# An antibody Fv against translation initiation factor 5A

The target was translation initiation factor 5A from Methanosarcina acetivorans. The site was a surface formed mostly by β-strands, where exposed backbone and hydrophobic side chains lay between an acidic loop and a largely basic patch.

Target sequence: MKQQVEVKDLKEGKYVIIDDEACVIKSISKSKPGKHGAAKARVEAIGLFDNQKRSYIGSVANKIYVPIVERKSAQVISITGDIAQLMDMGDFSTFEIVIPDEYKDKVKEGEEVSYITALGKIKLDIRT

Starting Fv: VH: EVQLVQSGAEVKKPGESLKISCKGSGYNFTKSNIGWVRQMPGKGLEWMGLILLYFDNIEYSPSFQGQVTISADKSITTAYLQWSSLKASDTAMYYCARVVTPGTYYVDSWGQGTLVTVSS VL: DIVMTQTPLSSPVTLGQPASISCRSSQSLVDSDGDNYLSWLQQRPGQPPRLLIYEASNRFSGVPDRFSGSGAGTDFTLKISRVEAEDVGVYYCMQLYDLPFTFGGGTKVEIK

Predicted starting complex, target first:
């Protein structure tokens, strides 16, 4: 799910879609236009799910998409190796996810975990 | 394998219209962008413009603004470069180029080129 | 527009000897992470360009290790450690930092 906005409405710390990937905006800088050109923005972002850097350059008046990002809770039903079976606490749907190494000590059967979903992708969101 | 396949060579007269194509295959067409580059006979490379395919945003180089039209049809993974009225000075090789970002922008693939000859 | 100045215009080289090509930009090509938006391209006679180096120093897949890029900010260098017959062609630097993207004027590498 996505929404259309203008580039000028993007803000650091918010989300953007670049090259069909959901990203977190890290930096926005604007260049001074030539005498007759619209202002341009450079948007530097990091992929929400793959941690890859991405950039967008274009007019501040251009249309661009932002993802609908949802933070949800799930119960850990079972763990087999690196794979957890989760149940969403809102709609009780079940799904599987690979547990990242950094969270292996924090994901335990029977406990609730937070997760992020956007553009049909899912990742664990273990709070600080 | 990533491929950009361009339409064939064209011989035209001044004042005629022309639309040349660049078909991308072997990748998700909207996850990257297409640029157009002109190379006049015996000369270097000139950037003409960029289409950002996910957004349908088009950014022309100032010297080509109003001289050409860049477009795409995502359903057939094809980008286009178009003139409404060709001039003899449009005689050149035209390349399409795939612009990608794994951290910065760079061009990782080029079409084979379309030679356009405009003469009376 | 960012002007890219490339030297030399022509580089005749004896087979097996090194070649060095310089590229200077009219403004910094460095982003907030310290990454340089500078690529080097090769155009062999009668062929389209192909990518050699991106981000100033990263060799693209399938490019021989005799090609290396260096530099940052406004000054960049492409080196060929031992020129081979297949390296004949024109080399371009290209900035992708700001629109419109721009190219250097090209350096013709040829065997003398």
């Amino acid at each position: 799910m996505k929404q259309q906005v203008e580039v000028k409405d993007l803000k650091e710390g918010k989300y953007v879609i670049i090259d069909d990937e959901a990203c977190v905006i890290k930096s926005i800088s604007k260049s001074k236009p030539g005498k007759h050109g619209a202002a341009k923005a450079r948007v530097e972002a990091i992929g929400l799910f793959d941690n890859q850097k991405r950039s967008y350059i274009g007019s501040v008046a251009n249309k661009i998409y932002v993802p609908i990002v949802e933070r949800k809770s799930a119960q850990v039903i079972s763990i087999t190796g690196d794979i957890a079976q989760l149940m969403d606490m809102g709609d009780f749907s079940t799904f599987e996810i690979v547990i990242p190494d950094e969270y292996k000590d924090k994901v335990k059967e029977g406990e609730e975990v937070s997760y992020i979903t956007a553009l049909g992708k899912i990742k664990l969101d273990i709070r600080t | 394998e990533v491929q950009l396949v361009q339409s064939g060579a064209e011989v035209k007269k001044p004042g005629e219209s022309l639309k040349i194509s660049c078909k991308g295959s072997g990748y998700n067409f909207t996850k990257s962008n297409i640029g157009w580059v002109r190379q006049m006979p015996g000369k270097g490379l000139e950037w003409m413009g960029l289409i950002l395919l996910y957004f349908d945003n088009i950014e022309y180089s100032p010297s080509f603004q109003g001289q050409v039209t860049i477009s795409a049809d995502k359903s057939i993974t094809t980008a286009y470069l178009q003139w409404s009225s060709l001039k003899a000075s449009d005689t050149a090789m035209y390349y399409c180029a795939r612009v990608v970002t794994p951290g910065t922008y760079y061009v990782d693939s080029w079409g084979q080129g379309t030679l356009v000859t405009v003469s009376s | 527009d960012i002007v890219m100045t490339q030297t030399p215009l022509s580089s005749p080289v004896t087979l097996g000897q090194p070649a060095s090509i310089s590229c200077r930009s009219s403004q910094s090509l460095v982003d907030s992470d310290g990454d340089n938006y500078l690529s080097w391209l090769q155009q062999r006679p009668g062929q389209p360009p192909r990518l050699l180096i991106y981000e100033a120093s990263n060799r693209f897949s399938g490019v021989p290790d005799r090609f290396s890029g260096s530099g940052a900010g406004t000054d960049f260098t492409l080196k060929i450690s031992r020129v081979e017959a297949e390296d004949v062609g024109v080399y371009y630097c290209m900035q992708l930092y700001d629109l419109p993207f721009t190219f250097g004027g090209g350096t013709k590498v040829e065997i003398k």

All structures and binding outcomes were predicted from models of the complex, and none was measured. Numbering runs sequentially along each chain. Binder residues are marked VH or VL, and all others belong to the target. Each candidate was made from, and compared with, the working design, the best at that point.

## CDR-H1 and the interface rim

Candidate 1 changed VH lysine 31 to aspartate in CDR-H1. The lysine had rested against Asp19 and Asp20 and formed a salt bridge with Glu21. The mutation was expected to reduce affinity, and no reliable binding pose emerged. A carboxylate facing three acidic residues was probably repelled.

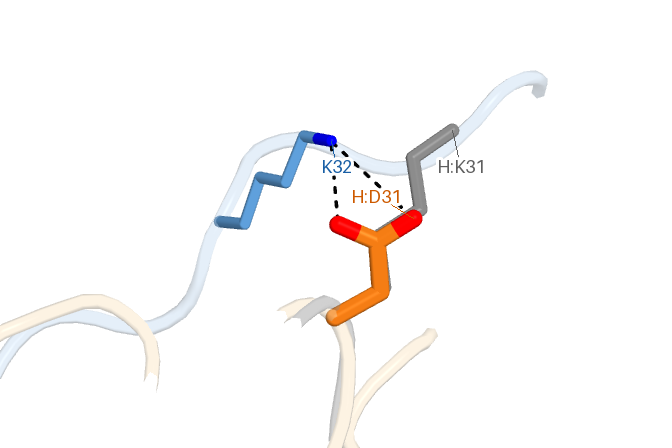
VH lysine 31 to aspartate, superposed near target Lys32, with the old side chain gray, the new one orange and target residues blue. In every panel, a dashed line is a polar contact in that particular model; the discussion ignores those that don't recur across predictions.

Candidate 2 combined VH asparagine 57 to valine in CDR-H2 with VL aspartate 33 to arginine in CDR-L1. The asparagine had hydrogen-bonded to Tyr56 and the Lys63 backbone, while the aspartate paired with Lys53. Together they were expected to hurt, and the Fv could not be placed with confidence. Lost hydrogen bonds or the charge reversal could have been responsible.

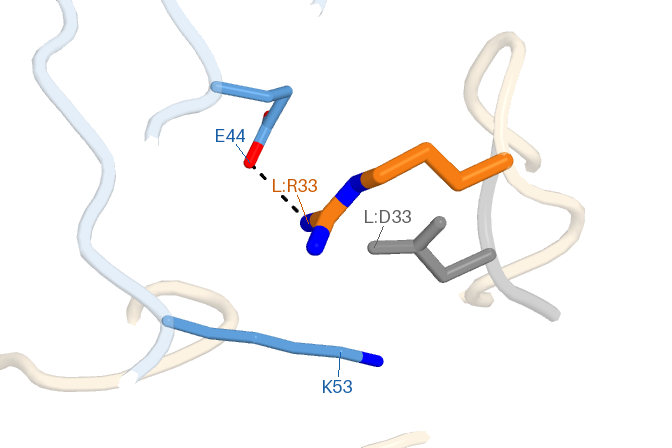
VL aspartate 33 to arginine, with target Glu44 and Lys53.

Candidate 3 returned to the residue facing the acidic loop, changing VH lysine 31 to tyrosine. Affinity was expected to fall, and the pose was uncertain. Both acidic and aromatic replacements had fared poorly, suggesting that the positive charge mattered.

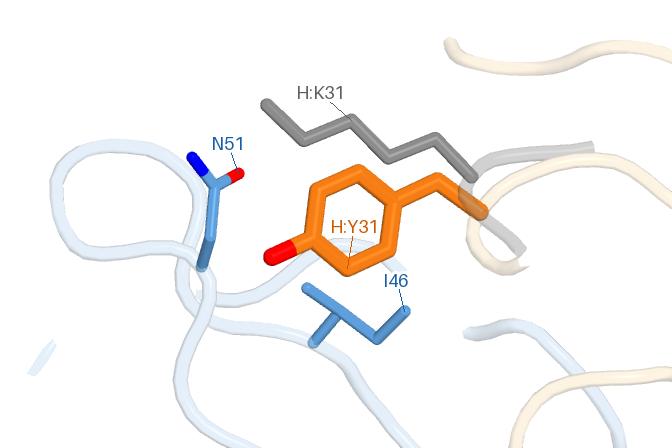
VH lysine 31 to tyrosine, superposed near target Ile46 and Asn51.

Candidate 4 changed VH serine 32 to asparagine, at a CDR-H1 position that only grazed Asp19. This was expected to hurt. No dependable pose was available to explain why.

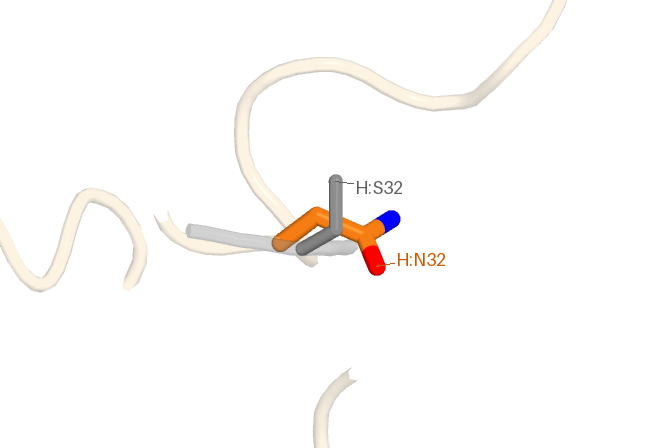
VH serine 32 to asparagine, superposed, with no target residue close enough to draw.

Candidate 5 changed VL aspartate 98 to isoleucine in CDR-L3, where contact with Arg42 and Ile57 had been marginal. It was expected to reduce affinity and gave no trustworthy pose. The aspartate may have complemented the nearby positive charge.

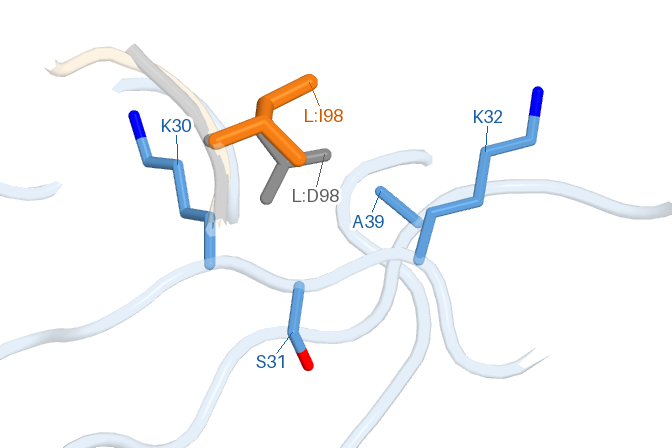
VL aspartate 98 to isoleucine, superposed near target Lys30, Ser31, Lys32 and Ala39.

## CDR-H2 and CDR-H3 along the Tyr56 strand

Candidate 6 paired VH leucine 52 to glutamine in CDR-H2 with VH proline 102 to arginine in CDR-H3. The leucine had lain against Tyr56, and the proline had brushed Lys53. The pair was expected to enhance affinity and entered the working design.

The glutamine kept the packing and added hydrogen bonds to Tyr56 and the Ile57 backbone, while the arginine sat near the like-charged Arg54. The VH Gly103 backbone gained a bond to Ser55, and VH Lys31 lost its bridge to Glu21. An amide suits exposed strand backbone, although this candidate did not separate the two mutations.

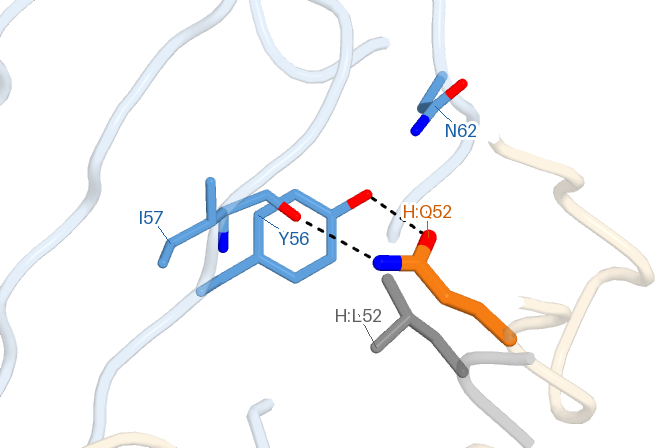
VH leucine 52 to glutamine, with target Tyr56, Ile57 and Asn62.

Candidate 7 changed VH glutamine 52 to arginine and VH tyrosine 105 to tryptophan. Both old residues had bonded to the Ile57 backbone, and the CDR-H3 tyrosine lay along Ser55, Tyr56 and Ile57. The combination was expected to hurt. The Fv adopted a different pose, with both new residues contacting Glu12, perhaps because the larger side chains no longer fitted along the strand.

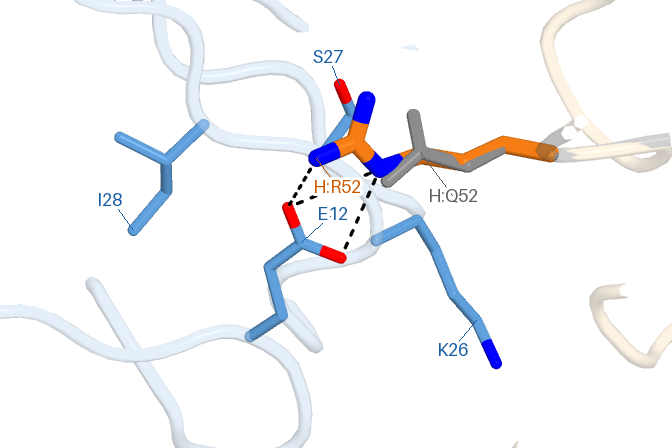
VH glutamine 52 to arginine, superposed near target Glu12, Lys26, Ser27 and Ile28.

Candidate 8 altered the same strand-binding pair, VH glutamine 52 to aspartate and VH tyrosine 105 to aspartate. It was expected to reduce affinity sharply, and no reliable pose remained. Short carboxylates probably could replace neither the aromatic surface nor the hydrogen-bond donors.

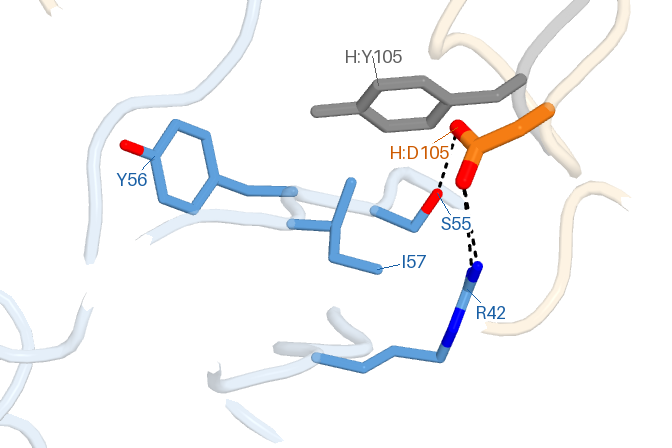
VH tyrosine 105 to aspartate, with target Arg42, Ser55, Tyr56 and Ile57.

## The flanks of the strand

Candidate 9 changed VL aspartate 31 to histidine in CDR-L1. The aspartate had formed a salt bridge with Lys53 while lying against the like-charged Glu44. The mutation was expected to hurt. Histidine bonded to Arg42, but the pose shifted and VH Gln52 lost its hold on Tyr56 and Ile57. Pairing with Lys53 apparently outweighed any repulsion from Glu44.

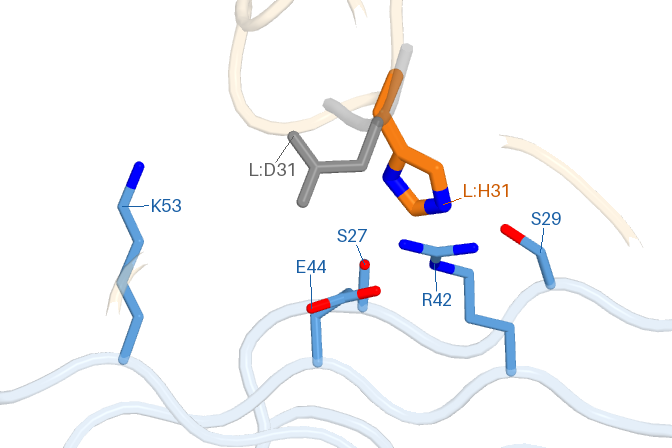
VL aspartate 31 to histidine, with target Arg42, Glu44 and Lys53.

Candidate 10 changed VH phenylalanine 55 to tyrosine in CDR-H2, where the ring had contacted Gln4, Lys63, Ile64 and Tyr65. This was expected to enhance affinity and was carried forward. The tyrosine nestled against Tyr56, Ile64 and Tyr65 and hydrogen-bonded to the backbone of Ile17 and Asp19, while neighboring VH Tyr54 gained contacts with Ile17 and Asp20. The added hydroxyl likely anchored the ring without sacrificing hydrophobic packing.

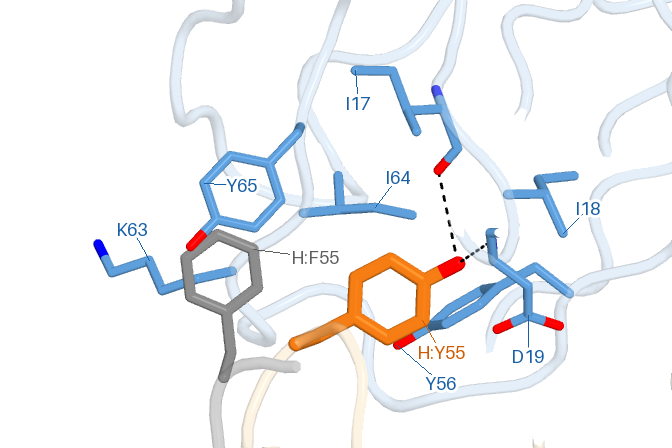
VH phenylalanine 55 to tyrosine, with target Ile17, Asp19, Tyr56, Ile64 and Tyr65.

Candidate 11 changed VH threonine 104 to valine, at a CDR-H3 position that scarcely reached Ser55. Predicted affinity was essentially unchanged, and the threonine stayed. Valine made no consistent contact, suggesting that this side chain contributed little, although new hydrogen bonds appeared elsewhere.

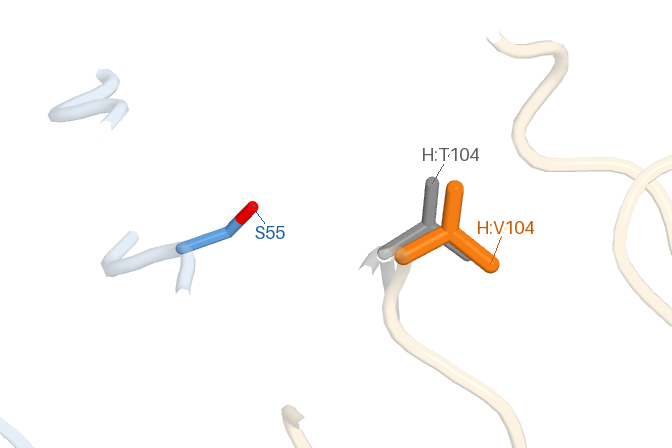
VH threonine 104 to valine, with target Ser55.

Candidate 12 changed VL tyrosine 97 to methionine in CDR-L3. The tyrosine had leaned on Arg42 and bonded to it through its own backbone. The mutation was expected to help slightly and joined the working design. Methionine kept the packing without the bond, while VL Phe101 reached Ile57 and VH Glu59 reached Gly58. A flexible side chain may have let these residues settle closer.

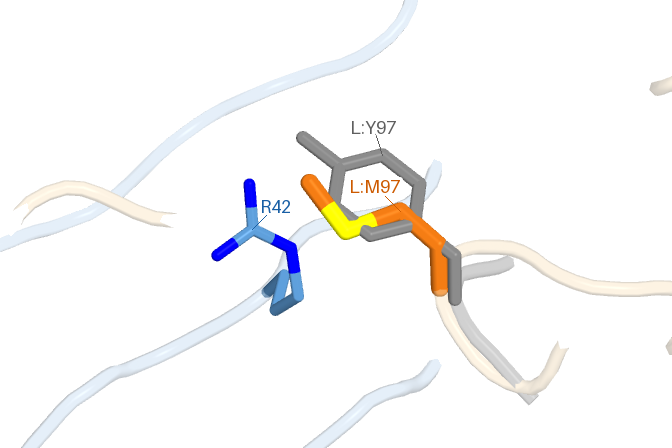
VL tyrosine 97 to methionine, with target Arg42.

## Polar contacts around Tyr56 and Lys53

Candidate 13 changed VH glutamine 52 to isoleucine, replacing the amide bonded to Tyr56 and the Ile57 backbone. It was expected to reduce affinity. Like the original leucine, isoleucine touched Tyr56 but made neither bond. This single mutation supported the inference that the position favored hydrogen bonding in addition to packing.

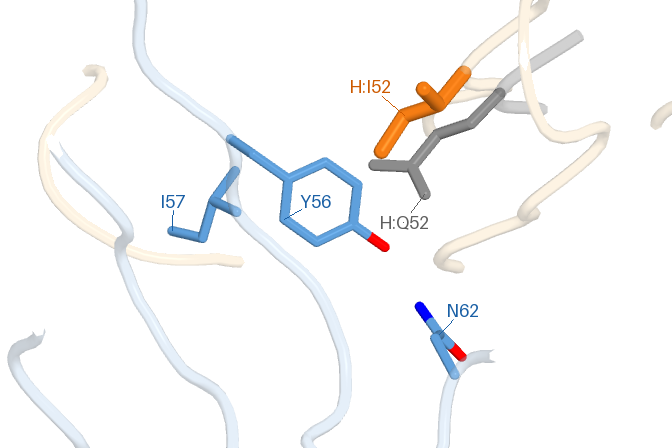
VH glutamine 52 to isoleucine, with target Tyr56, Ile57 and Asn62.

Candidate 14 combined VH asparagine 57 to methionine with VH arginine 102 to tryptophan. The asparagine had bonded to Tyr56 and the Lys63 backbone, and the arginine had rested on target Gln52 near Arg54. The pair was expected to hurt greatly and yielded no confident placement. Loss of the amide, the added bulk or both may have been the cause.

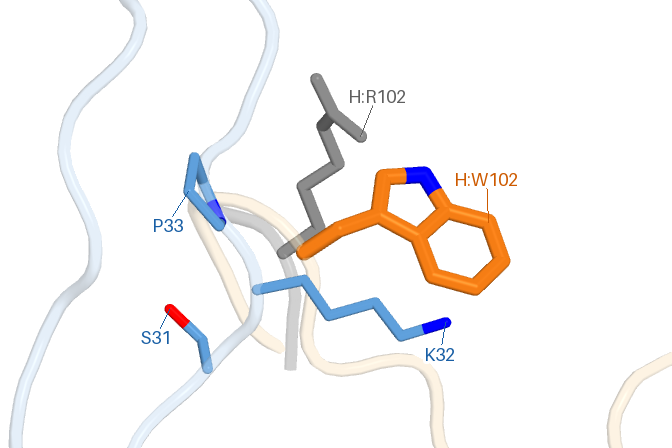
VH arginine 102 to tryptophan, superposed near target Ser31, Lys32 and Pro33.

Candidate 15 changed VL aspartate 31 to tyrosine, at the contact with Lys53 and Glu44. A large reduction in affinity was expected. Tyrosine bonded to Ser29 and the Arg42 backbone, but the salt bridge disappeared, as did some VH contacts. As with histidine, new contacts from a ring seemed unable to compensate for losing a small acidic residue.

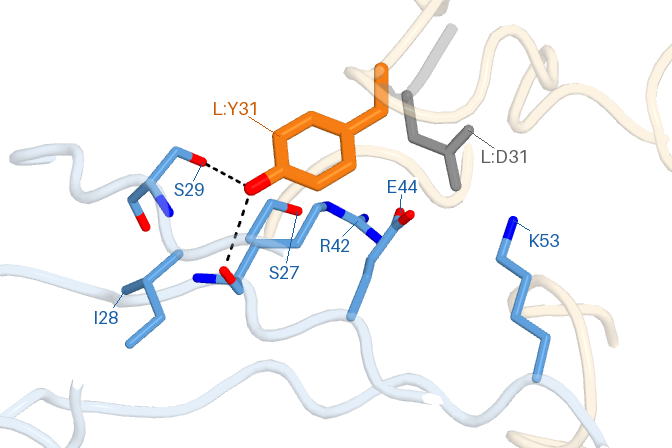
VL aspartate 31 to tyrosine, with target Ser29, Arg42, Glu44 and Lys53.

Candidate 16 changed VH asparagine 57 to glutamine, lengthening the side chain that met Tyr56, Asn62 and Lys63. Little effect on affinity was expected, and it was not adopted. Glutamine preserved the hydrogen bonds and added one to Asn62, but VH Gln52 lost contact with Tyr56 and VH Tyr54 lost its bond to Lys2. Gains and losses may have cancelled.

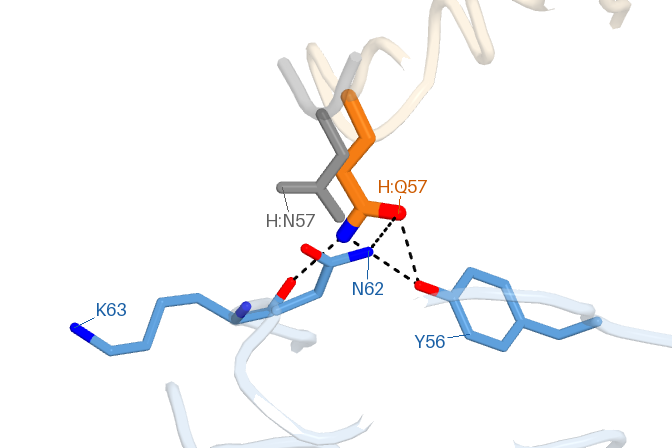
VH asparagine 57 to glutamine, with target Tyr56, Asn62 and Lys63.

## CDR-L3 and CDR-H1 near Ile57 and Asp19

Candidate 17 changed VL leucine 99 to proline, at a CDR-L3 contact with Ile57. It was expected neither to help nor to hurt, so leucine remained. Proline touched both Ile57 and Lys40, apparently preserving the nonpolar contact. VH Arg102 gained a salt bridge with Asp19, while VH Tyr54 and VH Tyr55 lost contacts with that loop.

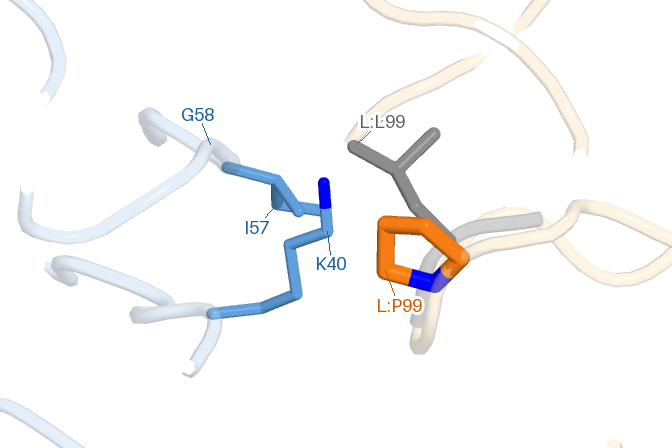
VL leucine 99 to proline, with target Lys40, Ile57 and Gly58.

Candidate 18 changed VL leucine 96 to phenylalanine, where CDR-L3 only skimmed Ile57. Expected affinity stayed about level, and the working design was retained. The ring made similarly faint contact, probably leaving its extra surface unused.

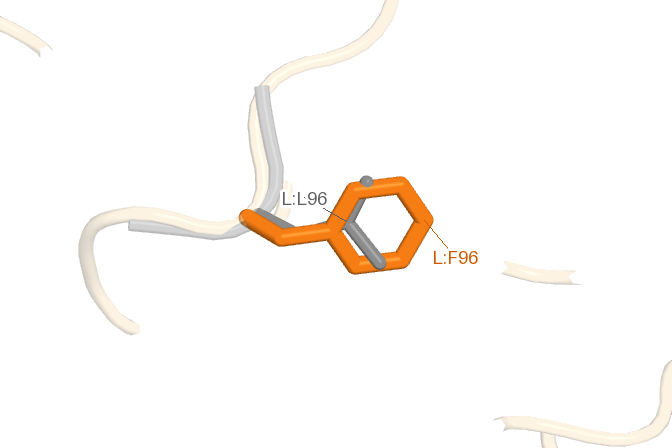
VL leucine 96 to phenylalanine, with no target residue close enough to draw.

Candidate 19 changed VH asparagine 33 to tyrosine in CDR-H1, which had lightly touched Asp19 at this position. The mutation was expected to hurt. Tyrosine only grazed Asp19, Ser55 and Tyr56. Despite gains elsewhere, VH Lys31 lost its salt bridge with Asp20 and VH Tyr54 its bond to Lys2, suggesting that the ring displaced useful neighbors.

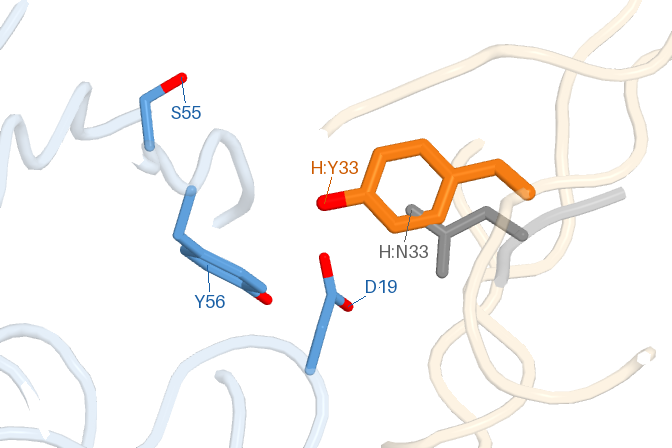
VH asparagine 33 to tyrosine, with target Asp19, Ser55 and Tyr56.

## The whole interface

Candidate 12 was the best design overall. It carried VH leucine 52 to glutamine, VH phenylalanine 55 to tyrosine, VH proline 102 to arginine and VL tyrosine 97 to methionine. Together these were expected to enhance affinity greatly over the starting Fv, although confidence in the modelled interface was moderate.

Final Fv: VH: EVQLVQSGAEVKKPGESLKISCKGSGYNFTKSNIGWVRQMPGKGLEWMGLIQLYYDNIEYSPSFQGQVTISADKSITTAYLQWSSLKASDTAMYYCARVVTRGTYYVDSWGQGTLVTVSS VL: DIVMTQTPLSSPVTLGQPASISCRSSQSLVDSDGDNYLSWLQQRPGQPPRLLIYEASNRFSGVPDRFSGSGAGTDFTLKISRVEAEDVGVYYCMQLMDLPFTFGGGTKVEIK

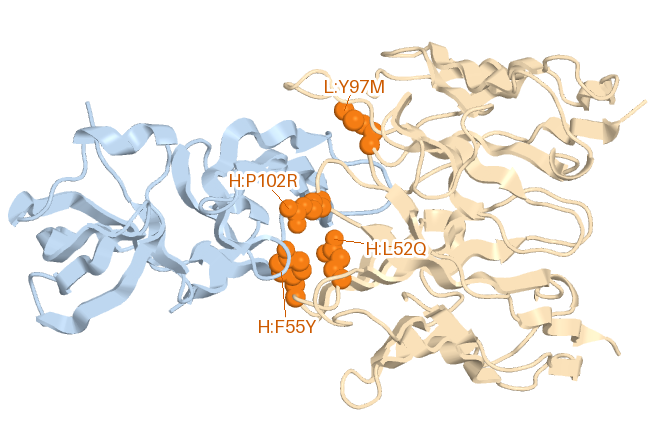
The final complex, with the target pale blue, the binder pale orange and side chains that differ from the start as orange spheres.

The predictions favored a binder that combined packing with hydrogen bonds to exposed target backbone. Along the Tyr56 strand, this meant an amide at VH 52 and a tyrosine at VH 105, supported by backbone pairing from VH Thr101 and VH Gly103. Nearby, VH 55 favored tyrosine over phenylalanine, and VH 57 accepted either amide.

At the flanks, the models favored complementary charge: lysine at VH 31 against the acidic loop, and aspartate at VL 31, alongside VL Asp33 and VL Asp35, against Lys53. Nonpolar side chains suited VL 97 beside Arg42 and VL 99 beside Ile57. The predictions argued against removing or reversing those flanking charges, placing rings at VL 31 or VH 33, using a purely hydrophobic residue at VH 52, or making VH 52 and VH 105 both larger or both acidic.